Student: The target is rubredoxin from Pseudomonadota: MKIWASDPSPDLVAVFRDIAATRMADLPICNARLQVEAVGFQRTAAGHWAGVMITPWAINLLCLPGQLDGWPALAACSKHDWRFPSGDYEFTVADEASLGNYHLCSLFSPVLEFDSHEQARLTALAAAHALFAEPLSAPASAPAPTRRAFLGLSG
The starting minibinder is: MNLTKKEFLEKIEEVIEEFDKLYEEYDEGDPKFKKIYKYLNTKWQVLVIQFLLSGGNDDDDDYNQ

Here is the predicted structure of the unmutated complex.
């Protein structure tokens, strides 16, 4: 199993750029305005890595193993909960040949409503910061997607 | 599960239609909105994972060699 002793962002970007250019190339669900970018990856309290991955088809939280201890060996499409300062999140297990086992939690799927990569980057940066922040006492809803591209409505 | 590109796109289009219905039928502050949104997000994510595991091919007979 592949373990990242340091920030996995360069490897993540390389692998997902290849996926975007091959298996996901030119699919109608992809937003051509968005590029592959890894945002805000840092060590978790459990000794793993978490951050936000922007792709043309989704913006996801990713969690990758920083060590063997505390990383469950689960089959793809299984679920696993991770606790962060902001709360508990249900992740879906994935496998990729060049990354090994990793977990992801969808923040935005689809992402067709994003007008630019910079908009997606600002959203991803805010999500990465929020993930590791203590929640405020006011109730924090999950970020509601702007769904203009889905329904032509504004929230 | 082996998911061809055609099958993947058909299933993902169904999920997009369910997202459209969600936004038509519920306000974003409704607790049912959050529950249904999370379900659809997970369904989208699982479909992408399954498609990528299948190699991303349309009707690829090469994999069956």
């Amino acid at each position: 199993m592949k373990i990242w002793a340091s920030d996995p962002s360069p490897d993540l970007v390389a692998v997902f750029r290849d996926i975007a250019a091959t298996r996901m190339a030119d699919l109608p669900i992809c937003n051509a305005r968005l590029q592959v970018e890894a945002v805000g990856f840092q060590r978790t309290a459990a000794g793993h890595w978490a951050g936000v991955m922007i792709t043309p088809w989704a913006i996801n939280l990713l969690c990758l193993p920083g060590q063997l201890d505390g990383w469950p060996a689960l089959a793809a499409c299984s679920k696993h909960d991770w606790r962060f300062p902001s709360g508990d999140y249900e992740f879906t297990v994935a496998d990729e040949a060049s990354l090994g086992n990793y977990h992801l939690c969808s923040l935005f799927s689809p992402v067709l409503e994003f007008d630019s990569h910079e908009q997606a980057r600002l959203t991803a940066l805010a999500a990465a910061h929020a993930l590791f922040a203590e929640p405020l006492s006011a109730p924090a809803s999950a970020p509601a997607p702007t769904r203009r591209a889905f329904l032509g409505l504004s929230g | 599960m082996n998911l061809t590109k055609k099958e993947f796109l058909e299933k993902i289009e169904e999920v997009i239609e369910e997202f459209d219905k969600l936004y038509e039928e519920y306000d974003e502050g409704d607790p049912k909105f959050k529950k249904i949104y999370k379900y659809l997000n997970t369904k989208w994510q699982v479909l992408v994972i399954q498609f990528l595991l299948s190699g991303g091919n349309d009707d690829d007979d090469d994999y069956n060699q």

Tutor: All structures and binding effects here come from computation rather than measurement.

Student: What does p.Gly55His do in the binder?

Tutor: Predicted binding is about the same. Gly55, in a loop, only grazes target Arg23, while histidine packs against it and adds a backbone hydrogen bond. The extra contact brings no clear benefit, so the starting design remains the incumbent, the best so far and the basis of the next mutant.

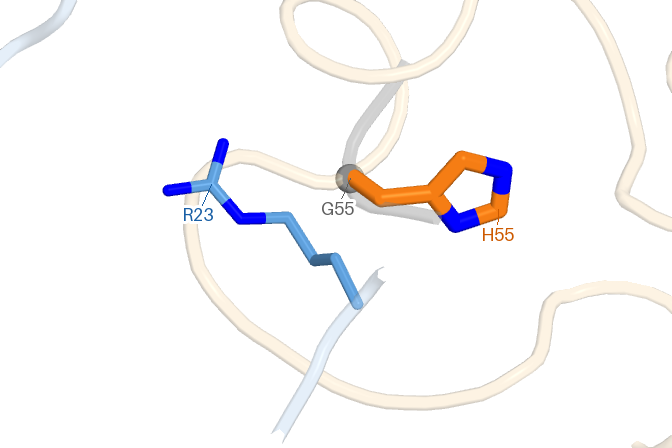
Binder p.Gly55His beside target Arg23, with the old side chain gray, the new one orange and target residues blue. Here and below, any dashes link polar atoms that lie close in one sampled model; the text follows the consensus of the predictions, so the two can differ.

Student: How about p.Tyr23Ala, p.Glu24Leu, p.Glu28Ile and p.Phe51Leu together?

Tutor: They are predicted to diminish binding. Ala23 loses tyrosine's faint contact with target Arg147 and Phe150, Leu24 stays off the interface, and Ile28 gains packing on target Thr146. In helix 2, Leu51 only brushes target Met24 and Leu27, where phenylalanine packs. That thinner hydrophobic contact may be the cost, though it isn't tested alone.

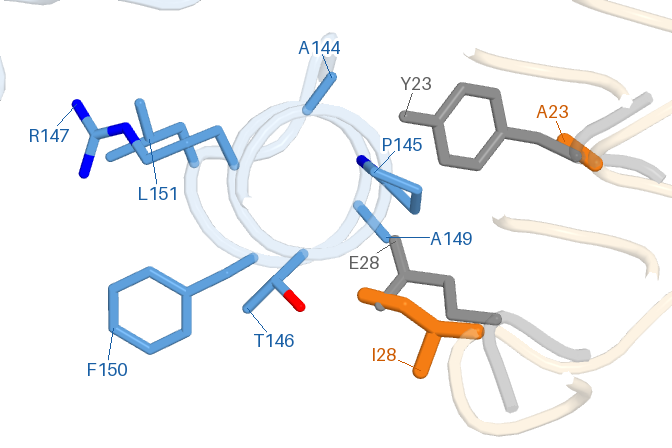
Binder p.Glu28Ile and p.Tyr23Ala near target Thr146, Arg147 and Phe150.

Student: And p.Trp44Phe?

Tutor: The modelled interface improves, making this the incumbent. Phenylalanine keeps this helix 2 position's packing on target Ile29, Ser109 and Pro110, but gives up the hydrogen bond to the target's Trp57 backbone. Binder Ile16 now packs on Pro110, while binder Gln45 leaves target Cys105. The smaller ring may fit better among these loops.

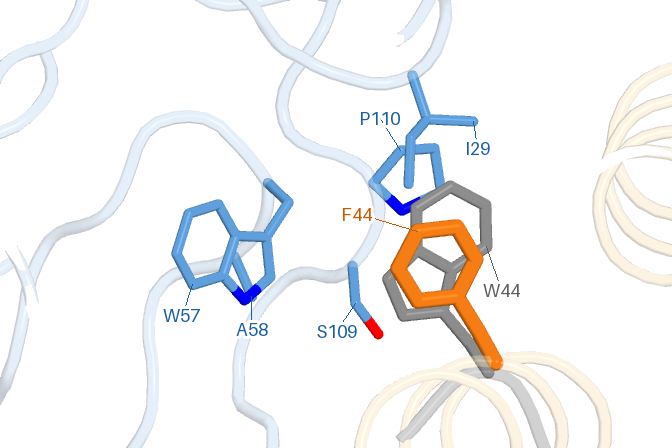
Binder p.Trp44Phe among target Ile29, Trp57, Ser109 and Pro110.

Student: What comes of p.Lys34Ile, p.Gln45Glu, p.Val46Glu and p.Leu53Lys?

Tutor: Predicted binding hardly changes, and the incumbent stays. Glu45 keeps glutamine's hydrogen bonds to target Thr92 and the Ser106 backbone, and Glu46 gains a salt bridge with target Lys79. However, Lys53 loses packing on target Asp95, and binder Ile16 leaves target Pro110. Position 34 makes no steady contact either way. Gains and losses may cancel.

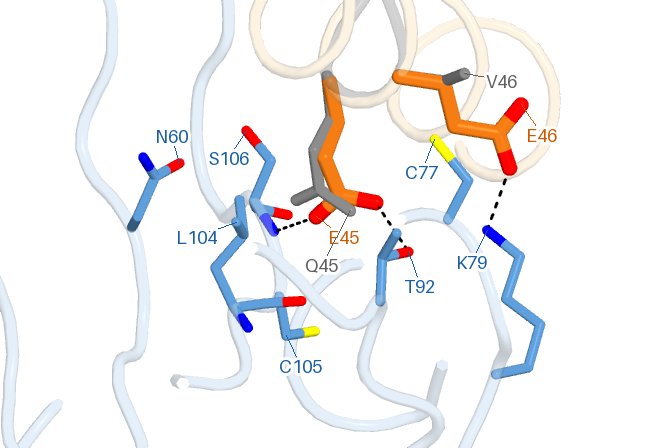
Binder p.Gln45Glu and p.Val46Glu near target Lys79, Thr92 and Ser106.

Student: What about p.Asn41Tyr by itself?

Tutor: It is predicted to destabilize the complex greatly. Asn41, in helix 2, hydrogen-bonds to target Ser106 and Ser109, whereas tyrosine merely packs on Ser106. Binder Phe44 also loses target Ile29, and binder Ile16 loses target Pro110. A bulky ring probably cannot reproduce the close polar fit of a short amide.

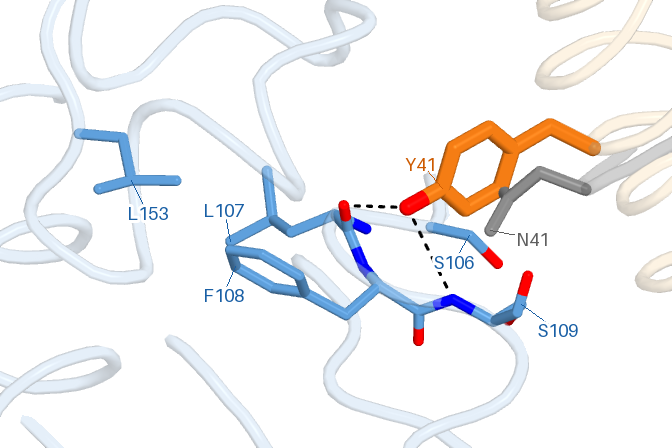
Binder p.Asn41Tyr beside target Ser106 and Ser109.

Student: And p.Leu53Asp?

Tutor: The modelled interface holds roughly level, so the incumbent stands. Leucine packs on target Asp95, which aspartate scarcely reaches, and binder Asn41 loses its bond to target Ser106. Even a like charge near Asp95 is tolerated, suggesting that position 53 contributes little.

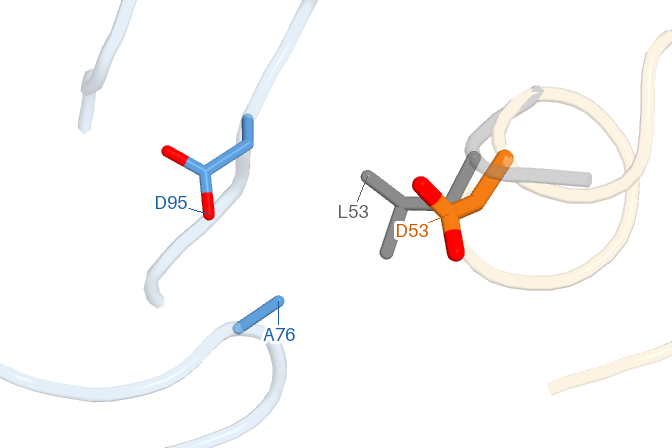
Binder p.Leu53Asp near target Ala76 and Asp95.

Student: How do p.Lys34Leu, p.Tyr37Trp, p.Phe44Leu and p.Gly56Asn fare?

Tutor: Predicted binding is weaker. Leu34 gains target Leu151, Trp37 trades target Leu153 for Arg147 and Gly152, and Asn56 hydrogen-bonds to target Arg23 and the Ala97 backbone. But Leu44 and binder Phe8 both lose target Ile29, and binder Asn41 loses a bond to target Ser109. Peripheral additions apparently cannot offset a looser center.

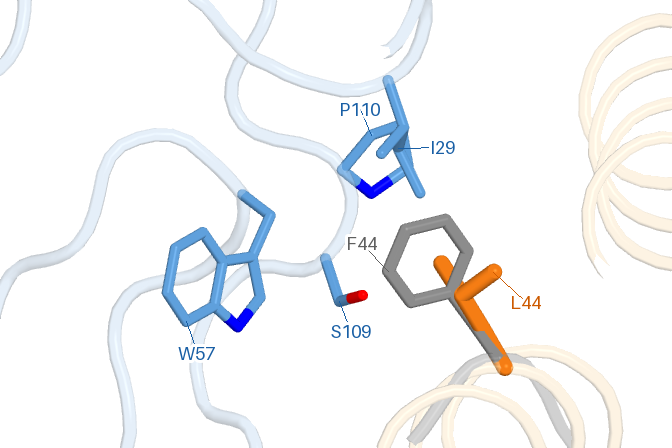
Binder p.Phe44Leu with target Ile29, Ser109 and Pro110.

Student: Suppose we combine p.Lys5Ala, p.Lys34Tyr, p.Asn41Asp and p.Leu53Arg?

Tutor: The modelled interface deteriorates. Ala5 loses packing on target Leu27, and Asp41 bonds to target Ser106 but no longer Ser109. Tyr34 grazes target Thr146, and Arg53 gains a salt bridge with target Asp95. Aspartate lacks asparagine's side-chain hydrogen-bond donor, which may matter, but any of these replacements could contribute.

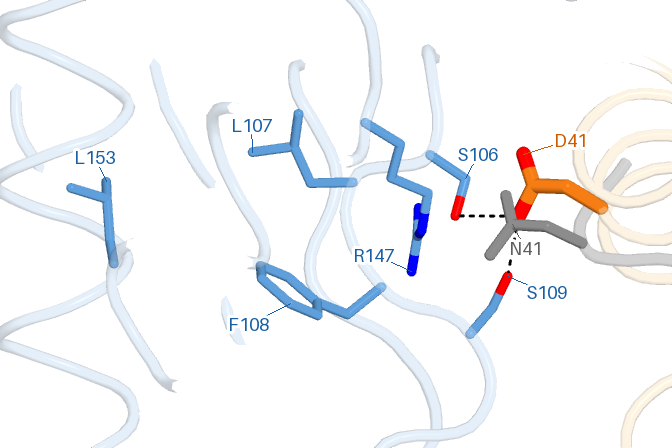
Binder p.Asn41Asp near target Ser106 and Ser109.

Student: What of p.Phe8Leu, p.Tyr37Lys, p.Leu52Phe and p.Leu53Ala?

Tutor: These are predicted to diminish binding sharply, and no reliable pose emerges, so only the old contacts can guide us. In the incumbent, Phe8 packs on target Leu27 and Ile29, and Leu52 nestles against target Ile19, Arg23 and Met24. Shrinking one and enlarging the other could spoil the fit, as might disturbing the contacts of binder Tyr37 and Leu53.

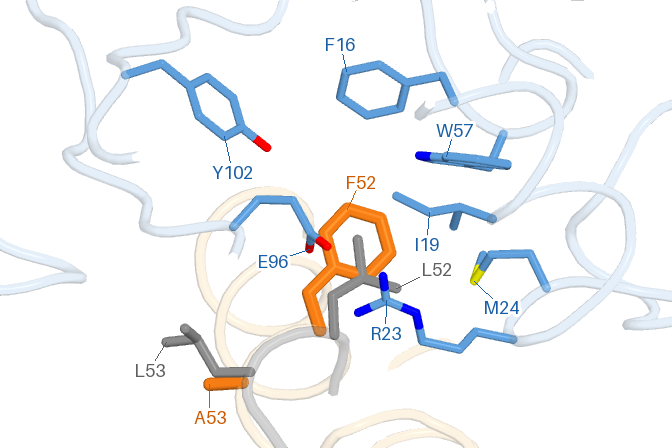
Binder p.Leu52Phe and p.Leu53Ala near target Ile19, Arg23 and Met24.

Student: And p.Leu9Met, p.Asn41Tyr, p.Gln45Arg and p.Val48Tyr?

Tutor: Predicted binding is far weaker, with the binder's placement uncertain. Tyr41 is already costly alone. Arginine might also upset Gln45's hydrogen bonds, and tyrosine might crowd target Trp57, where Val48 packs. The effect on Leu9's contact with target Leu27 and Pro28 is unknown.

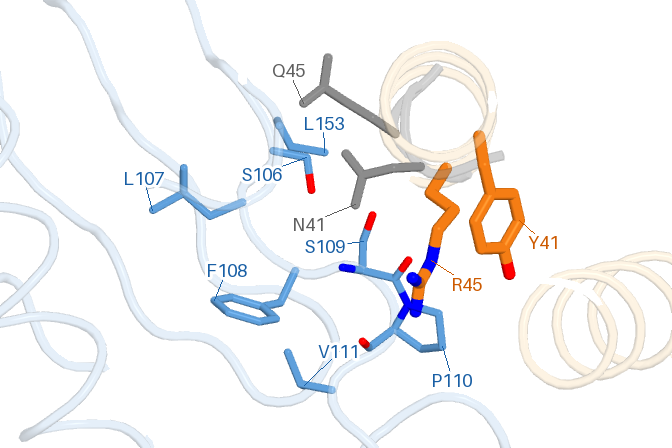
Binder p.Gln45Arg and p.Asn41Tyr, overlaid on the incumbent's pose, near target Ser106 and Ser109.

Student: What happens with p.Gly29Lys, p.Lys38Val, p.Thr42Asn and p.Leu53Ser?

Tutor: Little changes in predicted binding, and the incumbent remains. Binder positions 29 and 38 make no steady contact before or after. Asn42 turns a glancing contact with target Lys79 into a hydrogen bond, while Ser53 largely lets go of target Asp95.

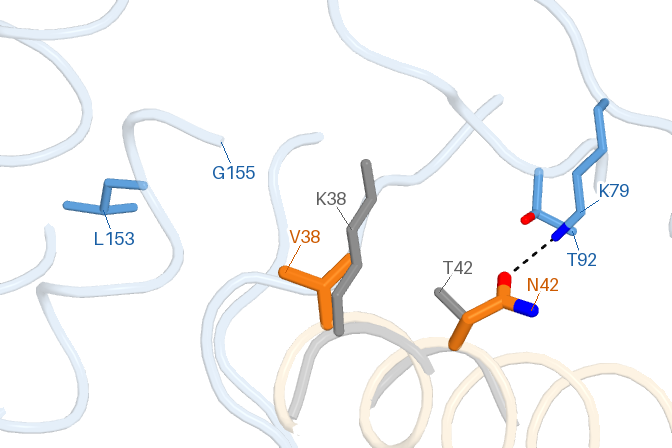
Binder p.Thr42Asn and p.Lys38Val with target Lys79 and Thr92.

Student: How about p.Lys34Gln, p.Gln45Phe, p.Ile49Gln and p.Leu52Ala?

Tutor: The modelled interface deteriorates severely, leaving no dependable pose. Phenylalanine cannot make Gln45's side-chain hydrogen bonds, glutamine brings polarity where Ile49 packs on target Thr92, Ala94 and Leu104, and alanine removes most of Leu52's bulk. Each is a likelier cause than position 34, which lacks steady contact.

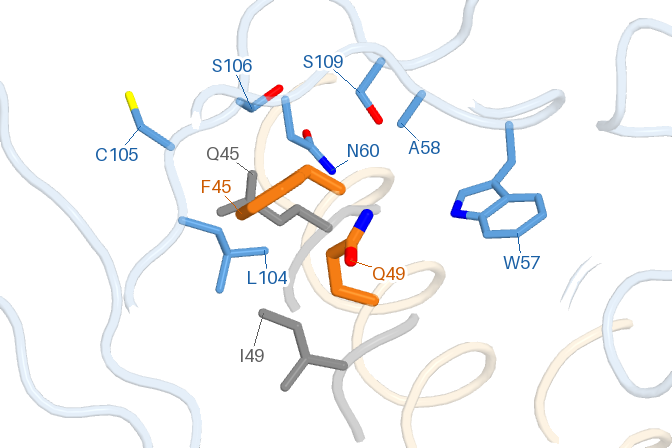
Binder p.Gln45Phe and p.Ile49Gln near target Trp57, Leu104 and Ser106.

Student: And p.Met1Arg, p.Phe44Met, p.Ile49Glu and p.Leu52Glu?

Tutor: They are predicted to destabilize the complex badly, with no trustworthy placement. Met1 only skims the target, but the other original residues provide hydrophobic packing. Burying glutamates against target Leu104, Ile19 and Met24 would probably be costly, and position 44 loses its ring too.

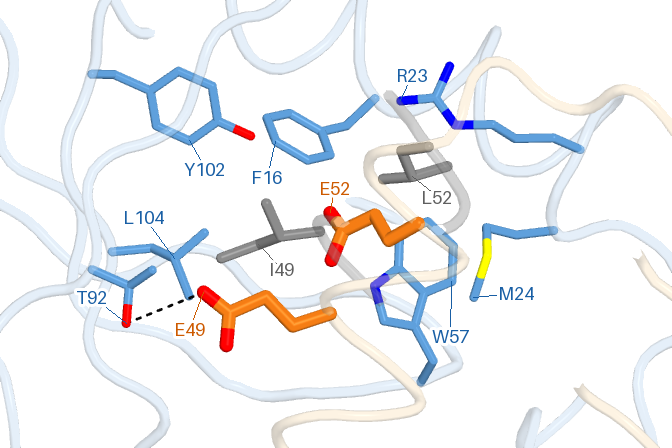
Binder p.Leu52Glu and p.Ile49Glu near target Arg23, Met24 and Leu104.

Student: What do p.Phe8Lys, p.Leu9Ala, p.Phe19His and p.Thr42Val do?

Tutor: Predicted binding becomes much weaker, and the pose is unresolved. Thr42 only grazes target Lys79, but the others lie on helix 1's contact face. Phe8 and Leu9 cover the target's Leu27 to Ile29 loop, and Phe19 packs on target Ser109 and Pro110. Charged, smaller or more polar substitutes plausibly erode that packing.

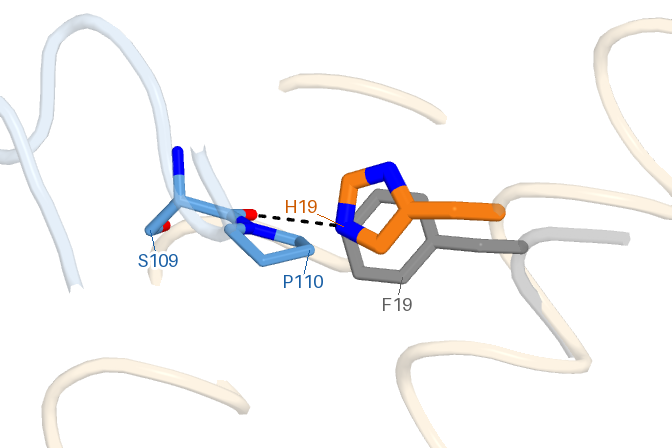
Binder p.Phe19His beside target Ser109 and Pro110.

Student: What about p.Glu13Gln, p.Gln45Glu, p.Ile49Val and p.Gln50Ile?

Tutor: This mutant is predicted to boost binding and becomes the incumbent. Glu45 keeps glutamine's hydrogen bonds and adds a salt bridge with target Lys79. Val49 retains target Ala94 and Leu104, while Glu45 takes over packing on target Thr92. Ile50 packs on target Cys77, which glutamine only brushes, and position 13 stays off the interface. No single replacement can claim the gain: Glu45 also appears in an earlier, neutral mutant, where Glu46 pairs with Lys79 instead.

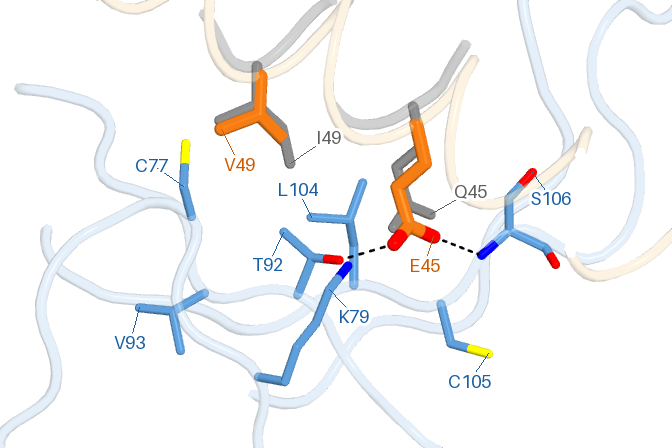
Binder p.Gln45Glu and p.Ile49Val with target Lys79, Thr92 and Leu104.

Student: And p.Ile16Ala, p.Glu28Lys, p.Phe44Leu and p.Asp59Gly?

Tutor: Against the new incumbent, predicted binding is weaker. Leu44 keeps target Pro110 but loses Ile29 and Ser109, and Ala16 loses a faint touch on Ile29. Binder positions 28 and 59 have no steady contact. Both mutants carrying Leu44 lose Ile29 there, suggesting that leucine cannot span this site, though other replacements accompany it.

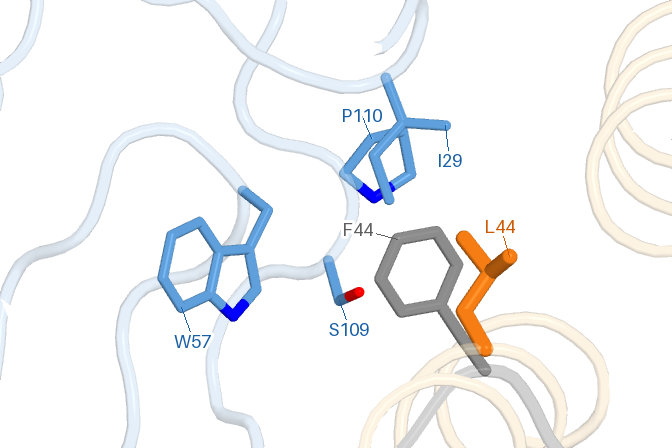
Binder p.Phe44Leu among target Ile29, Ser109 and Pro110.

Student: How do p.Phe33Met, p.Lys38Gln, p.Phe44Glu and p.Val49Ala turn out?

Tutor: They are predicted to diminish binding greatly, and no convincing pose is found. Phe33 and Lys38 have little or no target contact. More likely causes are the charge replacing Phe44 beside target Ile29 and Pro110, and alanine's shorter reach toward target Ala94 and Leu104.

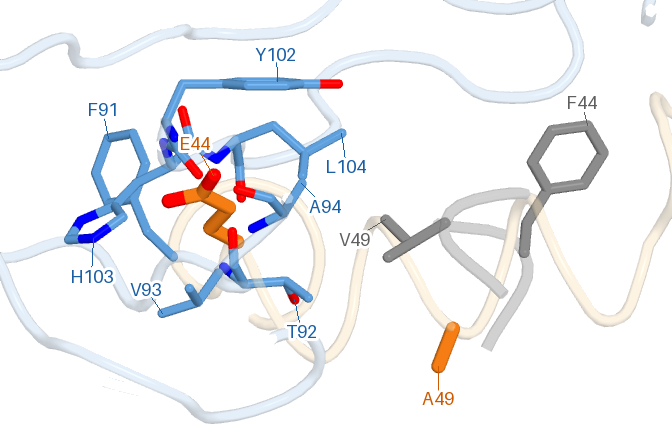
Binder p.Phe44Glu and p.Val49Ala, overlaid on the incumbent's pose, with target Thr92, Ala94 and Leu104.

Student: And p.Lys34Gln alone?

Tutor: Predicted binding is essentially unchanged, and the incumbent stays. Neither side chain makes steady contact with the target.

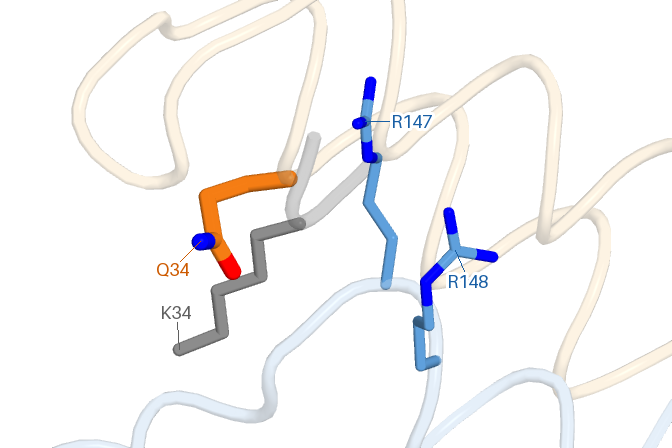
Binder p.Lys34Gln with target Arg147 and Arg148.

Student: Which design is best overall?

Tutor: The one carrying p.Trp44Phe, p.Glu13Gln, p.Gln45Glu, p.Ile49Val and p.Gln50Ile. Its interface is confidently modelled, and predicted binding is far stronger than at the start. Its sequence is: MNLTKKEFLEKIQEVIEEFDKLYEEYDEGDPKFKKIYKYLNTKFEVLVVIFLLSGGNDDDDDYNQ

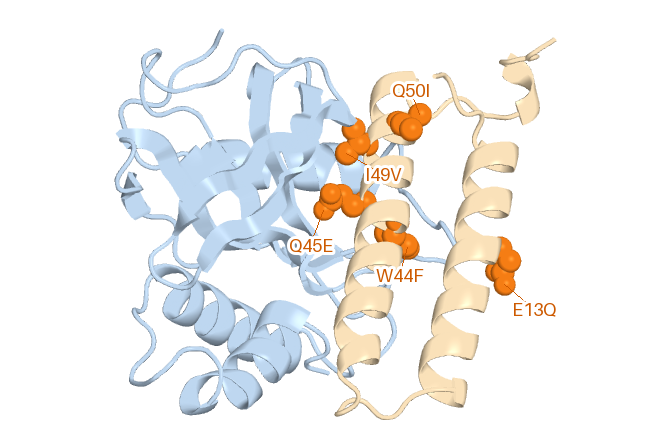
The final complex, with the target pale blue, the binder pale orange and side chains that differ from the start as orange spheres.

Student: So what does this target want from a binder?

Tutor: The predictions favor hydrophobic packing around a precise polar center. On helix 1, keep Phe8, Leu9 and Ile12 over the target's Leu27 to Ile29 loop, and Phe19 on target Pro110. On helix 2, they favor phenylalanine over tryptophan at 44, valine at 48 against target Trp57, branched hydrophobes at 49 and 50 against target Leu104 and Cys77, and Phe51 and Leu52 against target Met24. The polar center is binder Asn41, bonding to target Ser109, and Glu45, engaging target Lys79, Thr92 and Ser106.

Binder positions 34, 53 and 55 tolerate change, and extra peripheral contacts bring little predicted reward. The clearest thing to avoid is a bulky ring at 41. Combined replacements also argue against bulky substitutes at 45, charges at 8, 44, 49 or 52, and trimming the hydrophobic side chains that carry the interface down to alanine.